Student: How does an antibody grip a surface where small nonpolar patches lie among charged side chains? The target is a putative pterin-4-alpha-carbinolamine dehydratase from Acidobacteriota.

Target: MSDPLDSTQLNAALATLPGWSLQGNAIQRQFTITSFPDAVAVLTRLAFEAESVDHHPDFVLEYRRLTVRFWTHTANGVTQKDVDGARTAERLVGQYAVFEK

Starting antibody Fv: VH: QVQLVQSGAEVKKPGASVKVSCKASGYTFTLYYMNWMRQAPGQGLEWMGWINADNGQATYADKFQGRVTFTLDTSISTAYMELSRLRSDDTAVYYCARLPVFSSYTTSAYWGQGTLVTVSS VL: DVVMTQSPLSLPVTLGQPASISCRSSQSVSDSQGINFLHWYLQKPGQSPQLLIYLASNRASGVPDRFSGSGSGTDFTLKISRVEAEDVGVYYCMQQYNVPLTFGQGTKLEIK

The two are predicted to dock like this:
């Protein structure tokens, strides 16, 4: 069972994850991907990664805008698993053409 | 082209304060933390802390806690570092920097040209 | 605090010969996914530091392929396959995993 990150740990994690912010009890980021098919591909690949590690984000896909939100229900907050998920999202999205912000 | 341009050299007496500016260009200022480092003459690099340019939250290395303040003016993409109660061992070149990130964008680092602060009695 | 220890601190090298710099951390600087938050900088005389290698093994843009980085956890190495005159300066490793961020002491590379 993972403990939630304290504010110092979370701030340090976010320092390396531009575009991610704490919103409520979760960290999240919106990506704007250059095509809708690629946005669906990213979402699908993230879903496979989430299943393999048994830790699943919330997704919202609005055309080419993909919002990814990580939090840990059992901790009611952000744990290292959520930070790991955010880094996985960055790696997968980085294989596609995206717009900054 | 990403650039970080710092204010000019300063000469101060012990007990004074110094405020160094760092103007950023070529990127979305609010997406990245701004870091501050210093380097005493002939010495290595020392991290002073950072500020989240999105929300203004700063973290200071323990050594500087209580003497350093980081601030921002996001309207002109500028970060500031103020160090108070200066001592002669605060003589150093002070750097602002955008350090590497784990991001789907580009991964690089950018340093200002440095600001020499000399503290002499 | 994570202490970063570089070896050697002084590195005289003959032009065209290889060079190797070691960096060790007092604690692991790798995350749970094996990402190494360890970077290498070169500070040429009179200049600001410039990024050479990020995340242990990735060359920064514009960095020649004679520079390479390796290692994981607590032990890291920067290698220069053939030293050129423009490589003179002080090399720093830096960890970005634990607050406070910390640098190695520096390795001064000079041509003998």
């Amino acid at each position: 069972m993972s403990d939630p990150l304290d504010s110092t740990q979370l701030n340090a994690a976010l320092a390396t994850l531009p575009g991610w912010s704490l919103q409520g009890n979760a960290i999240q980021r919106q990506f704007t991907i250059t095509s809708f098919p690629d946005a669906v591909a990213v979402l699908t690949r993230l879903a496979f990664e989430a299943e393999s590690v048994d830790h699943h984000p919330d997704f919202v896909l609005e055309y080419r805008r993909l919002t990814v939100r990580f939090w840990t229900h059992t901790a009611n907050g952000v744990t290292q698993k959520d930070v790991d998920g955010a880094r996985t999202a960055e790696r997968l999205v980085g294989q596609y053409a995206v717009f900054e912000k | 082209q990403v650039q970080l341009v710092q204010s000019g050299a300063e000469v101060k007496k012990p007990g004074a304060s110094v405020k160094v500016s760092c103007k950023a260009s070529g990127y979305t200022f609010t997406l990245y933390y701004m870091n501050w480092m210093r380097q005493a003459p002939g010495q290595g690099l020392e991290w002073m802390g950072w500020i989240n340019a999105d929300n203004g939250q700063a973290t200071y290395a323990d050594k500087f806690q209580g003497r350093v303040t980081f601030t921002l003016d996001t309207s002109i993409s500028t970060a500031y570092m103020e160090l108070s109660r200066l001592r002669s061992d605060d003589t150093a070149v002070y750097y602002c920097a955008r350090l590497p990130v784990f991001s789907s964008y580009t991964t690089s680092a950018y340093w200002g040209q440095g600001t020499l602060v000399t503290v002499s009695s | 605090d994570v202490v970063m220890t570089q070896s050697p601190l002084s590195l005289p090298v003959t032009l065209g010969q290889p060079a190797s710099i070691s960096c060790r951390s007092s604690q692991s600087v790798s995350d749970s996914q094996g990402i190494n938050f360890l970077h290498w900088y070169l500070q040429k005389p009179g200049q600001s530091p410039q990024l050479l290698i990020y995340l242990a093994s990735n060359r920064a843009s514009g960095v020649p392929d004679r520079f390479s980085g390796s290692g994981s956890g607590t032990d890291f190495t920067l290698k220069i396959s053939r030293v050129e005159a423009e490589d003179v300066g002080v090399y720093y490793c830096m960890q970005q995993y634990n607050v406070p961020l910390t640098f190695g002491q520096g390795t001064k590379l000079e041509i003998k």

Tutor: It has to cover those patches without stranding charges. Every structure and binding effect here is computed rather than measured. Numbering runs sequentially along each chain, following no antibody scheme. Antibody residues are marked heavy or light; the rest are the target's.

Student: What about heavy Y to I at position 33, S to P at 103 and Y to G at 105?

Tutor: Heavy Y33 contacts N11, L14 and A15, heavy S103 meets P18, and heavy Y105 hydrogen-bonds to R29 and K101. Predicted binding is far weaker. No reliable pose emerges to show why.

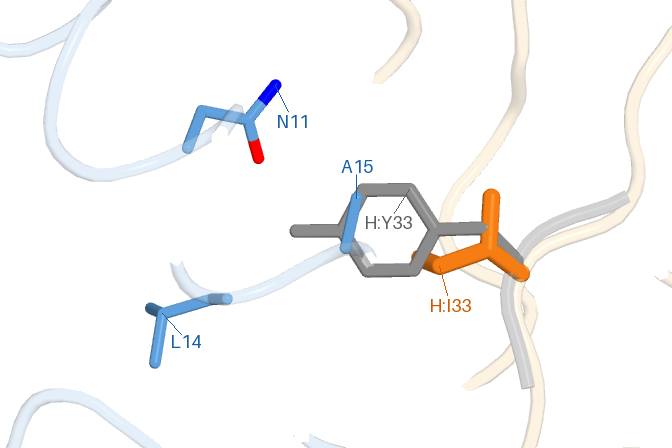
Heavy Y to I at position 33, overlaid on the earlier pose (old side chain gray, new orange), with target N11, L14 and A15 in blue. In every panel, a dashed line is a polar contact in that particular model; only those that persist from model to model count as bonds in the text.

Student: And heavy T to I at position 28 and T to N at 59, with light D to K at 31?

Tutor: Heavy T28 has no lasting contact, heavy T59 hydrogen-bonds to N11, and light D31 forms a salt bridge with R87, near D84. Predicted affinity is much lower. The pose is uncertain, but lysine might repel R87.

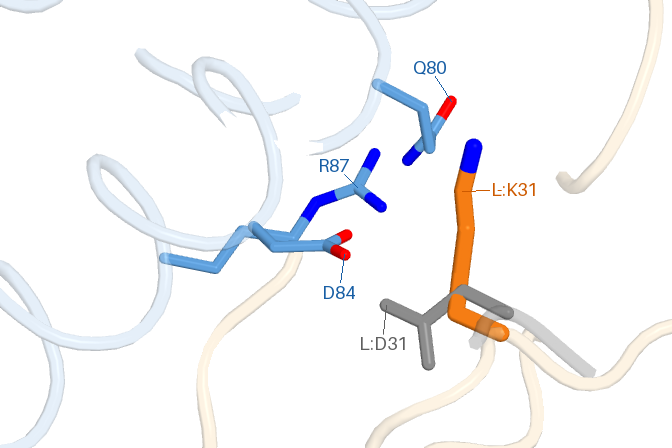
Light D to K at position 31, overlaid on the earlier pose near D84 and R87.

Student: Heavy V to T at position 101, S to P at 103 and Y to G at 105?

Tutor: These CDR-H3 residues touch T16, P18 and, through the tyrosine, R29 and the target's tail. The set is predicted to be tolerated, without gain, so the working design stands. Threonine keeps valine's contacts, proline meets E90, and glycine lets go. That casts suspicion on the earlier isoleucine at heavy 33.

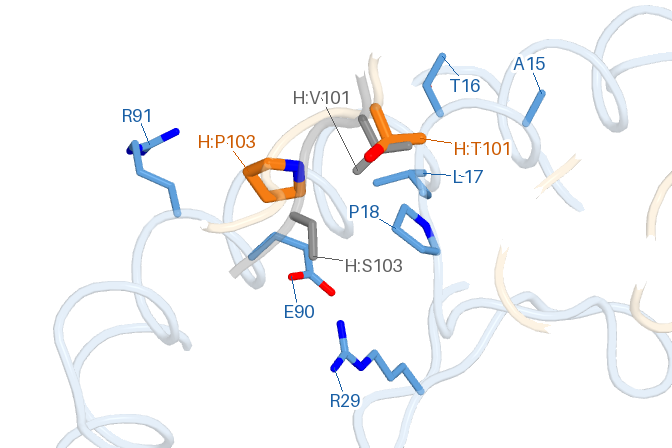
Heavy V to T at position 101 and S to P at 103, near T16, P18 and E90.

Student: Heavy F to Y at position 102 and S to D at 104, with light F to V at 37?

Tutor: Both phenylalanines lie against R87, and the serine hydrogen-bonds to E90. This design is far less likely to bind, by the model. Its placement is unresolved, though aspartate beside E90 could be repulsive.

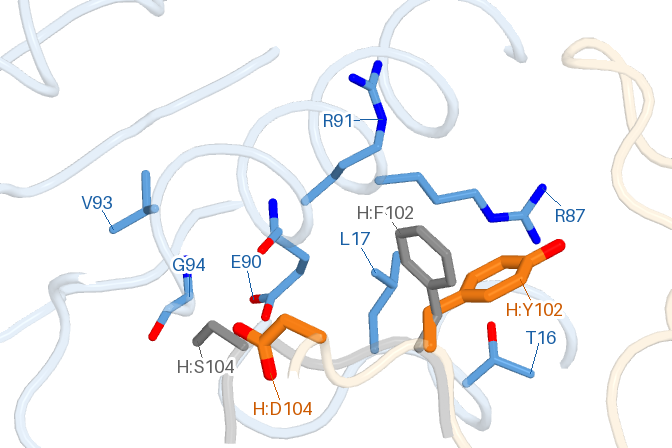
Heavy F to Y at position 102 and S to D at 104, near R87 and E90.

Student: Heavy V to D at position 101, with light D to S at 31?

Tutor: The valine covers T16 and P18; the aspartate pairs with R87. The substitutions are predicted to be severely damaging. No dependable pose results; burying a charge and losing a salt bridge are both plausible costs.

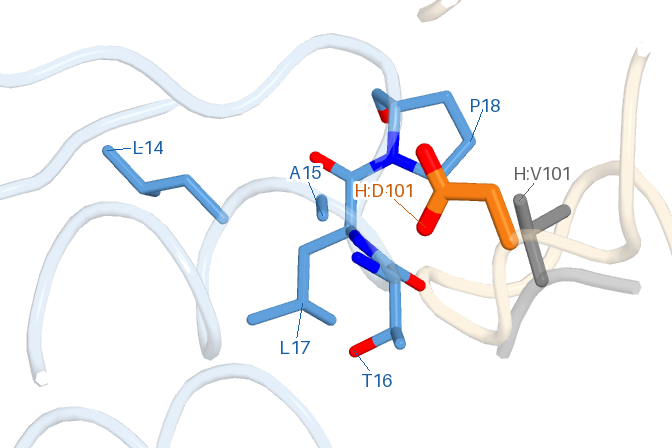
Heavy V to D at position 101, overlaid on the earlier pose near T16 and P18.

Student: What of heavy Y to L at position 33 and S to H at 104, with light F to W at 37?

Tutor: The tyrosine bonds to N11, the serine to E90, and the phenylalanine rests on T16 and R87. The design is far inferior by the score, with no settled pose. Heavy 33 may need a ring, or the larger replacements may crowd the site.

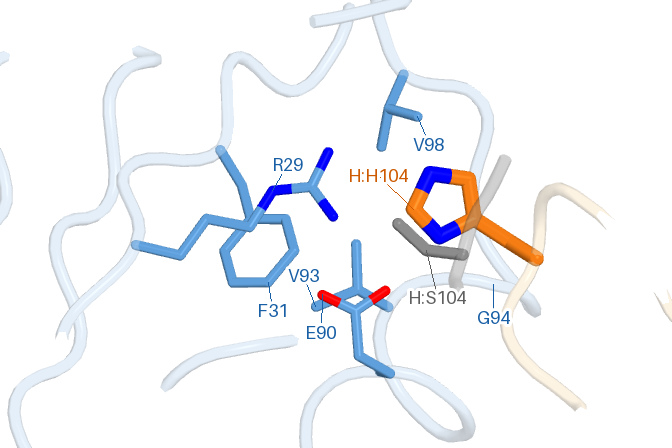
Heavy S to H at position 104, near E90 and V93.

Student: Heavy W to F at position 50 and S to L at 103?

Tutor: The tryptophan covers A12 and A15, and the serine touches P18. Predicted affinity is lower. The replacements keep those contacts and add N11, but light F37 loses T16, perhaps reflecting an unfavorable shift.

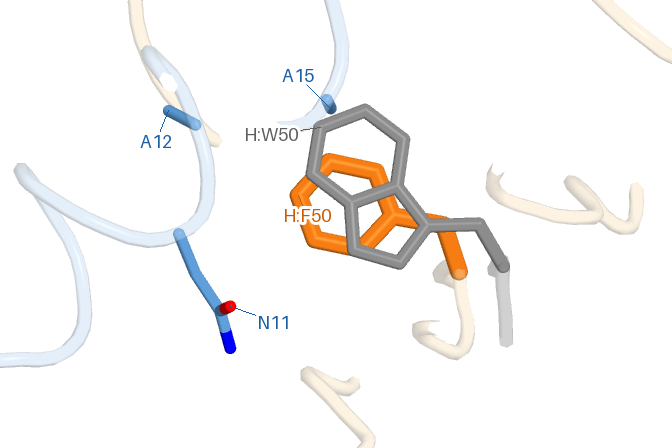
Heavy W to F at position 50, near N11, A12 and A15.

Student: Heavy Y to F at position 33 and Y to K at 105?

Tutor: The first tyrosine hydrogen-bonds to N11, the second to R29 and K101. Predicted binding is stronger, and this becomes the working design. Phenylalanine still covers N11, L14 and A15, while lysine only grazes G94. Hydrogen bonds disappear, including heavy T59's, so contacts don't explain the gain; dropping the hydroxyl may make burial cheaper.

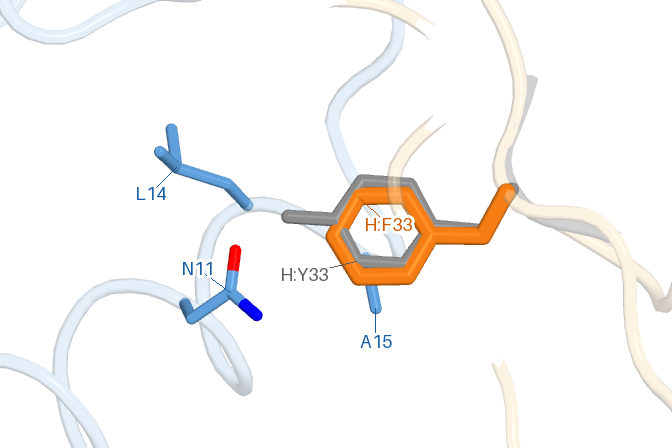
Heavy Y to F at position 33, near N11, L14 and A15.

Student: Heavy D to R at position 54 and S to G at 104, with light I to L at 35?

Tutor: The aspartate skims S21, the serine now rests on R91, and the isoleucine brushes R87. The set is predicted to be advantageous and is carried forward. Arginine settles against S21, possibly helping, while the other two make only faint contact.

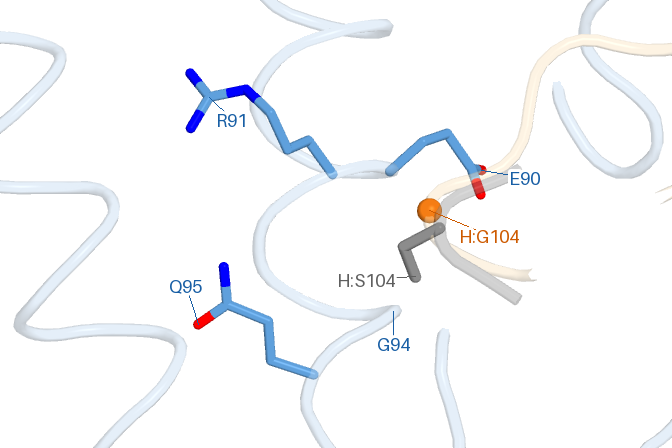
Heavy S to G at position 104, near E90, R91 and G94.

Student: Heavy V to H at position 101, with light Q to L at 33?

Tutor: The valine sits on T16 and P18, the glutamine on D84. Predicted affinity is far lower. Without a trustworthy pose, crowding by histidine is only a guess.

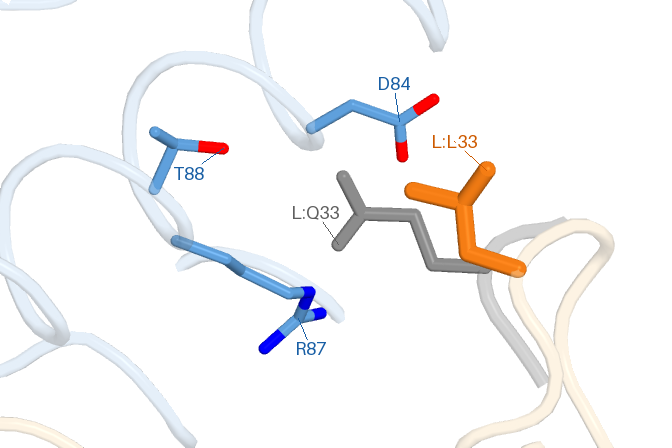
Light Q to L at position 33, overlaid on the earlier pose near D84, R87 and T88.

Student: And those same two substitutions plus heavy Q to D at position 57?

Tutor: That glutamine just reaches N11. The result is inferior to the working design by the score, though less severely. Histidine meets T16 and P18, and leucine meets D84 and R87. Aspartate apparently softens the loss, which its marginal contact with N11 doesn't explain.

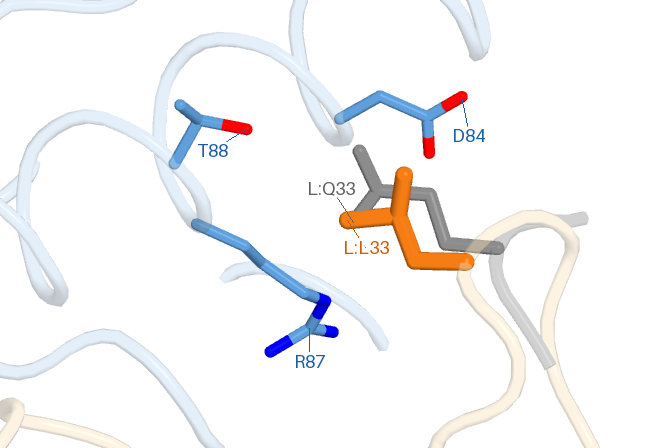
Light Q to L at position 33, near D84, R87 and T88.

Student: Heavy L to Q at position 31, R to K at 54 and F to L at 102?

Tutor: The leucine touches K101, the arginine S21, and the phenylalanine R87 and E90, with a backbone bond to T16. Predicted binding is much weaker. That bond and the S21 contact survive, but packing on K101 and E90 goes, light Q96 leaves T16 and light V99 leaves T8. These scattered losses may add up.

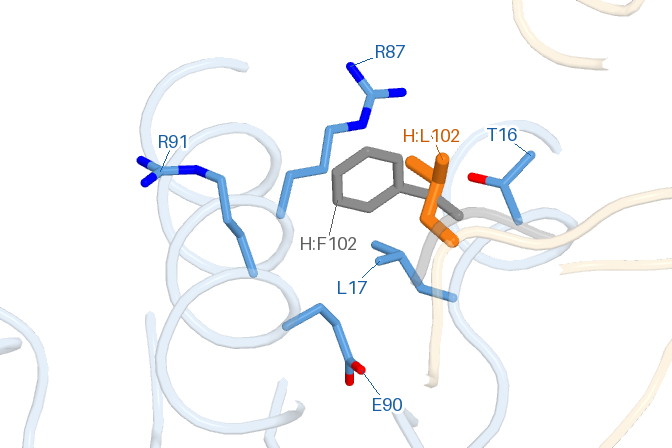
Heavy F to L at position 102, near T16, R87 and E90.

Student: Heavy F to W at position 33, with light F to Y at 37 and V to T at 99?

Tutor: In order, they cover L14 and A15, T16 and R87, and T8. The combination is predicted to be very damaging. Tryptophan adds N11, tyrosine bonds to R87 but loses T16, and threonine scarcely reaches T8. Heavy R54 and light Q96 also lose contacts, suggesting that extra bulk displaces the antibody.

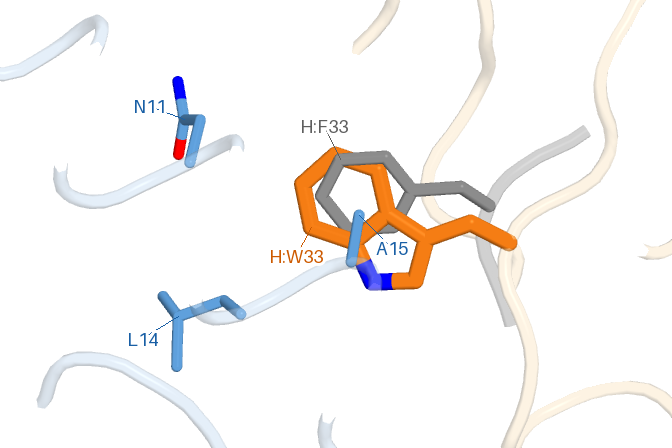
Heavy F to W at position 33, near N11, L14 and A15.

Student: Heavy L to D at position 31 and F to V at 102, with light Q to L at 33?

Tutor: The leucine meets K101, the phenylalanine T16, R87 and E90, and the glutamine D84. This version is more likely to bind, by the model, and becomes the working design. Valine keeps the T16 backbone bond and lies against R87 and R91, leucine stays on D84, and aspartate grazes P18 and G19. Heavy N52 and Q57 engage N11, and light L35 engages R87. Compact valine may allow closer seating, but its effect isn't isolated.

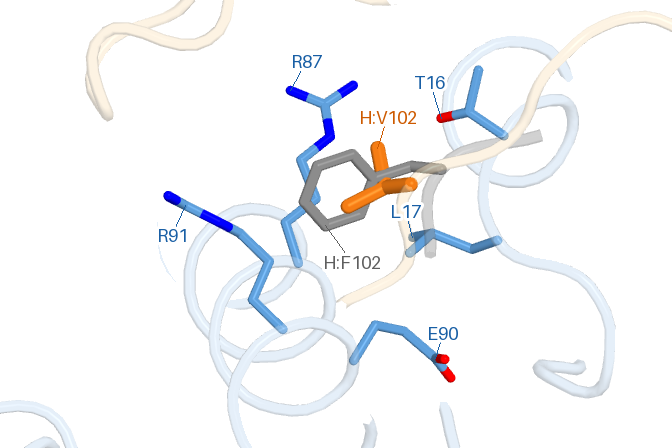
Heavy F to V at position 102, near T16, R87 and R91.

Student: Heavy D to L at position 31, F to Y at 33 and V to D at 102?

Tutor: The aspartate brushes P18 and G19, the phenylalanine covers N11, L14 and A15, and the valine meets T16, R87 and R91. Predicted affinity is far lower, with no credible pose. Two substitutions restore earlier residues, so suspicion falls on aspartate, which may suit the arginines' nonpolar stems poorly.

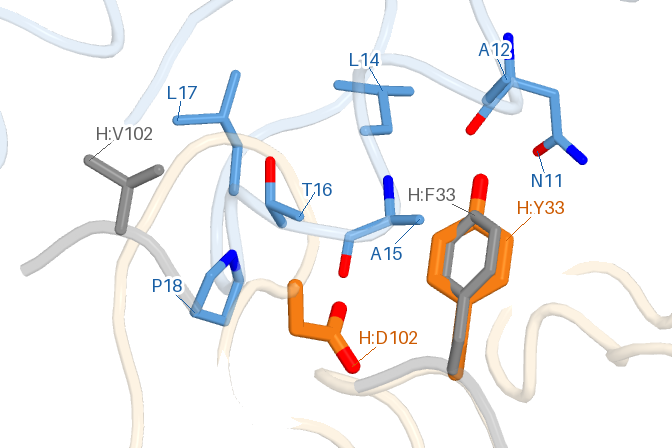
Heavy F to Y at position 33 and V to D at 102, overlaid on the earlier pose near N11, A15 and T16.

Student: Which design comes out best?

Tutor: The one carrying heavy D31, F33, R54, V102, G104 and K105 with light L33 and L35. Its predicted binding is far stronger than the starting design's, and its interface is confidently modelled.

Final design: VH: QVQLVQSGAEVKKPGASVKVSCKASGYTFTDYFMNWMRQAPGQGLEWMGWINARNGQATYADKFQGRVTFTLDTSISTAYMELSRLRSDDTAVYYCARLPVVSGKTTSAYWGQGTLVTVSS VL: DVVMTQSPLSLPVTLGQPASISCRSSQSVSDSLGLNFLHWYLQKPGQSPQLLIYLASNRASGVPDRFSGSGSGTDFTLKISRVEAEDVGVYYCMQQYNVPLTFGQGTKLEIK

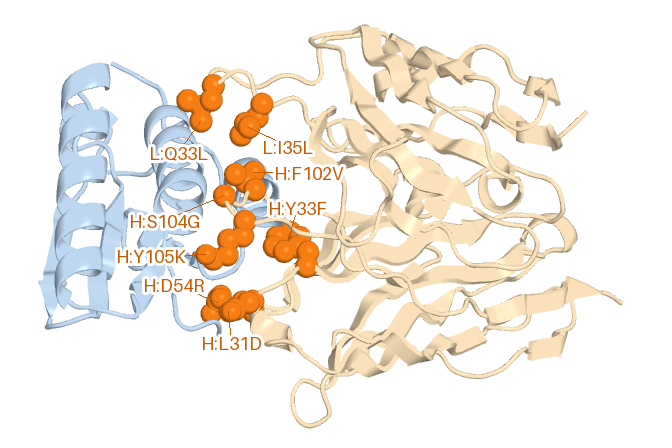
The final complex, target pale blue and antibody pale orange, with substituted side chains as orange spheres.

Student: So what does this target want?

Tutor: The predictions favor aromatic cover around A15 from heavy F33 and W50, and a small uncharged residue at heavy 101 against T16 and P18. They favor heavy V102 and G104, whose backbones bond to T16 and E90. Around R87, they favor nonpolar light L35 and F37, with light D31 supplying a salt bridge. They disfavor designs with aliphatic residues or tryptophan at heavy 33, histidine at heavy 101, aspartate at heavy 101, 102 or 104, or replacements for light D31 or F37. Because substitutions come in groups, each preference remains an inference.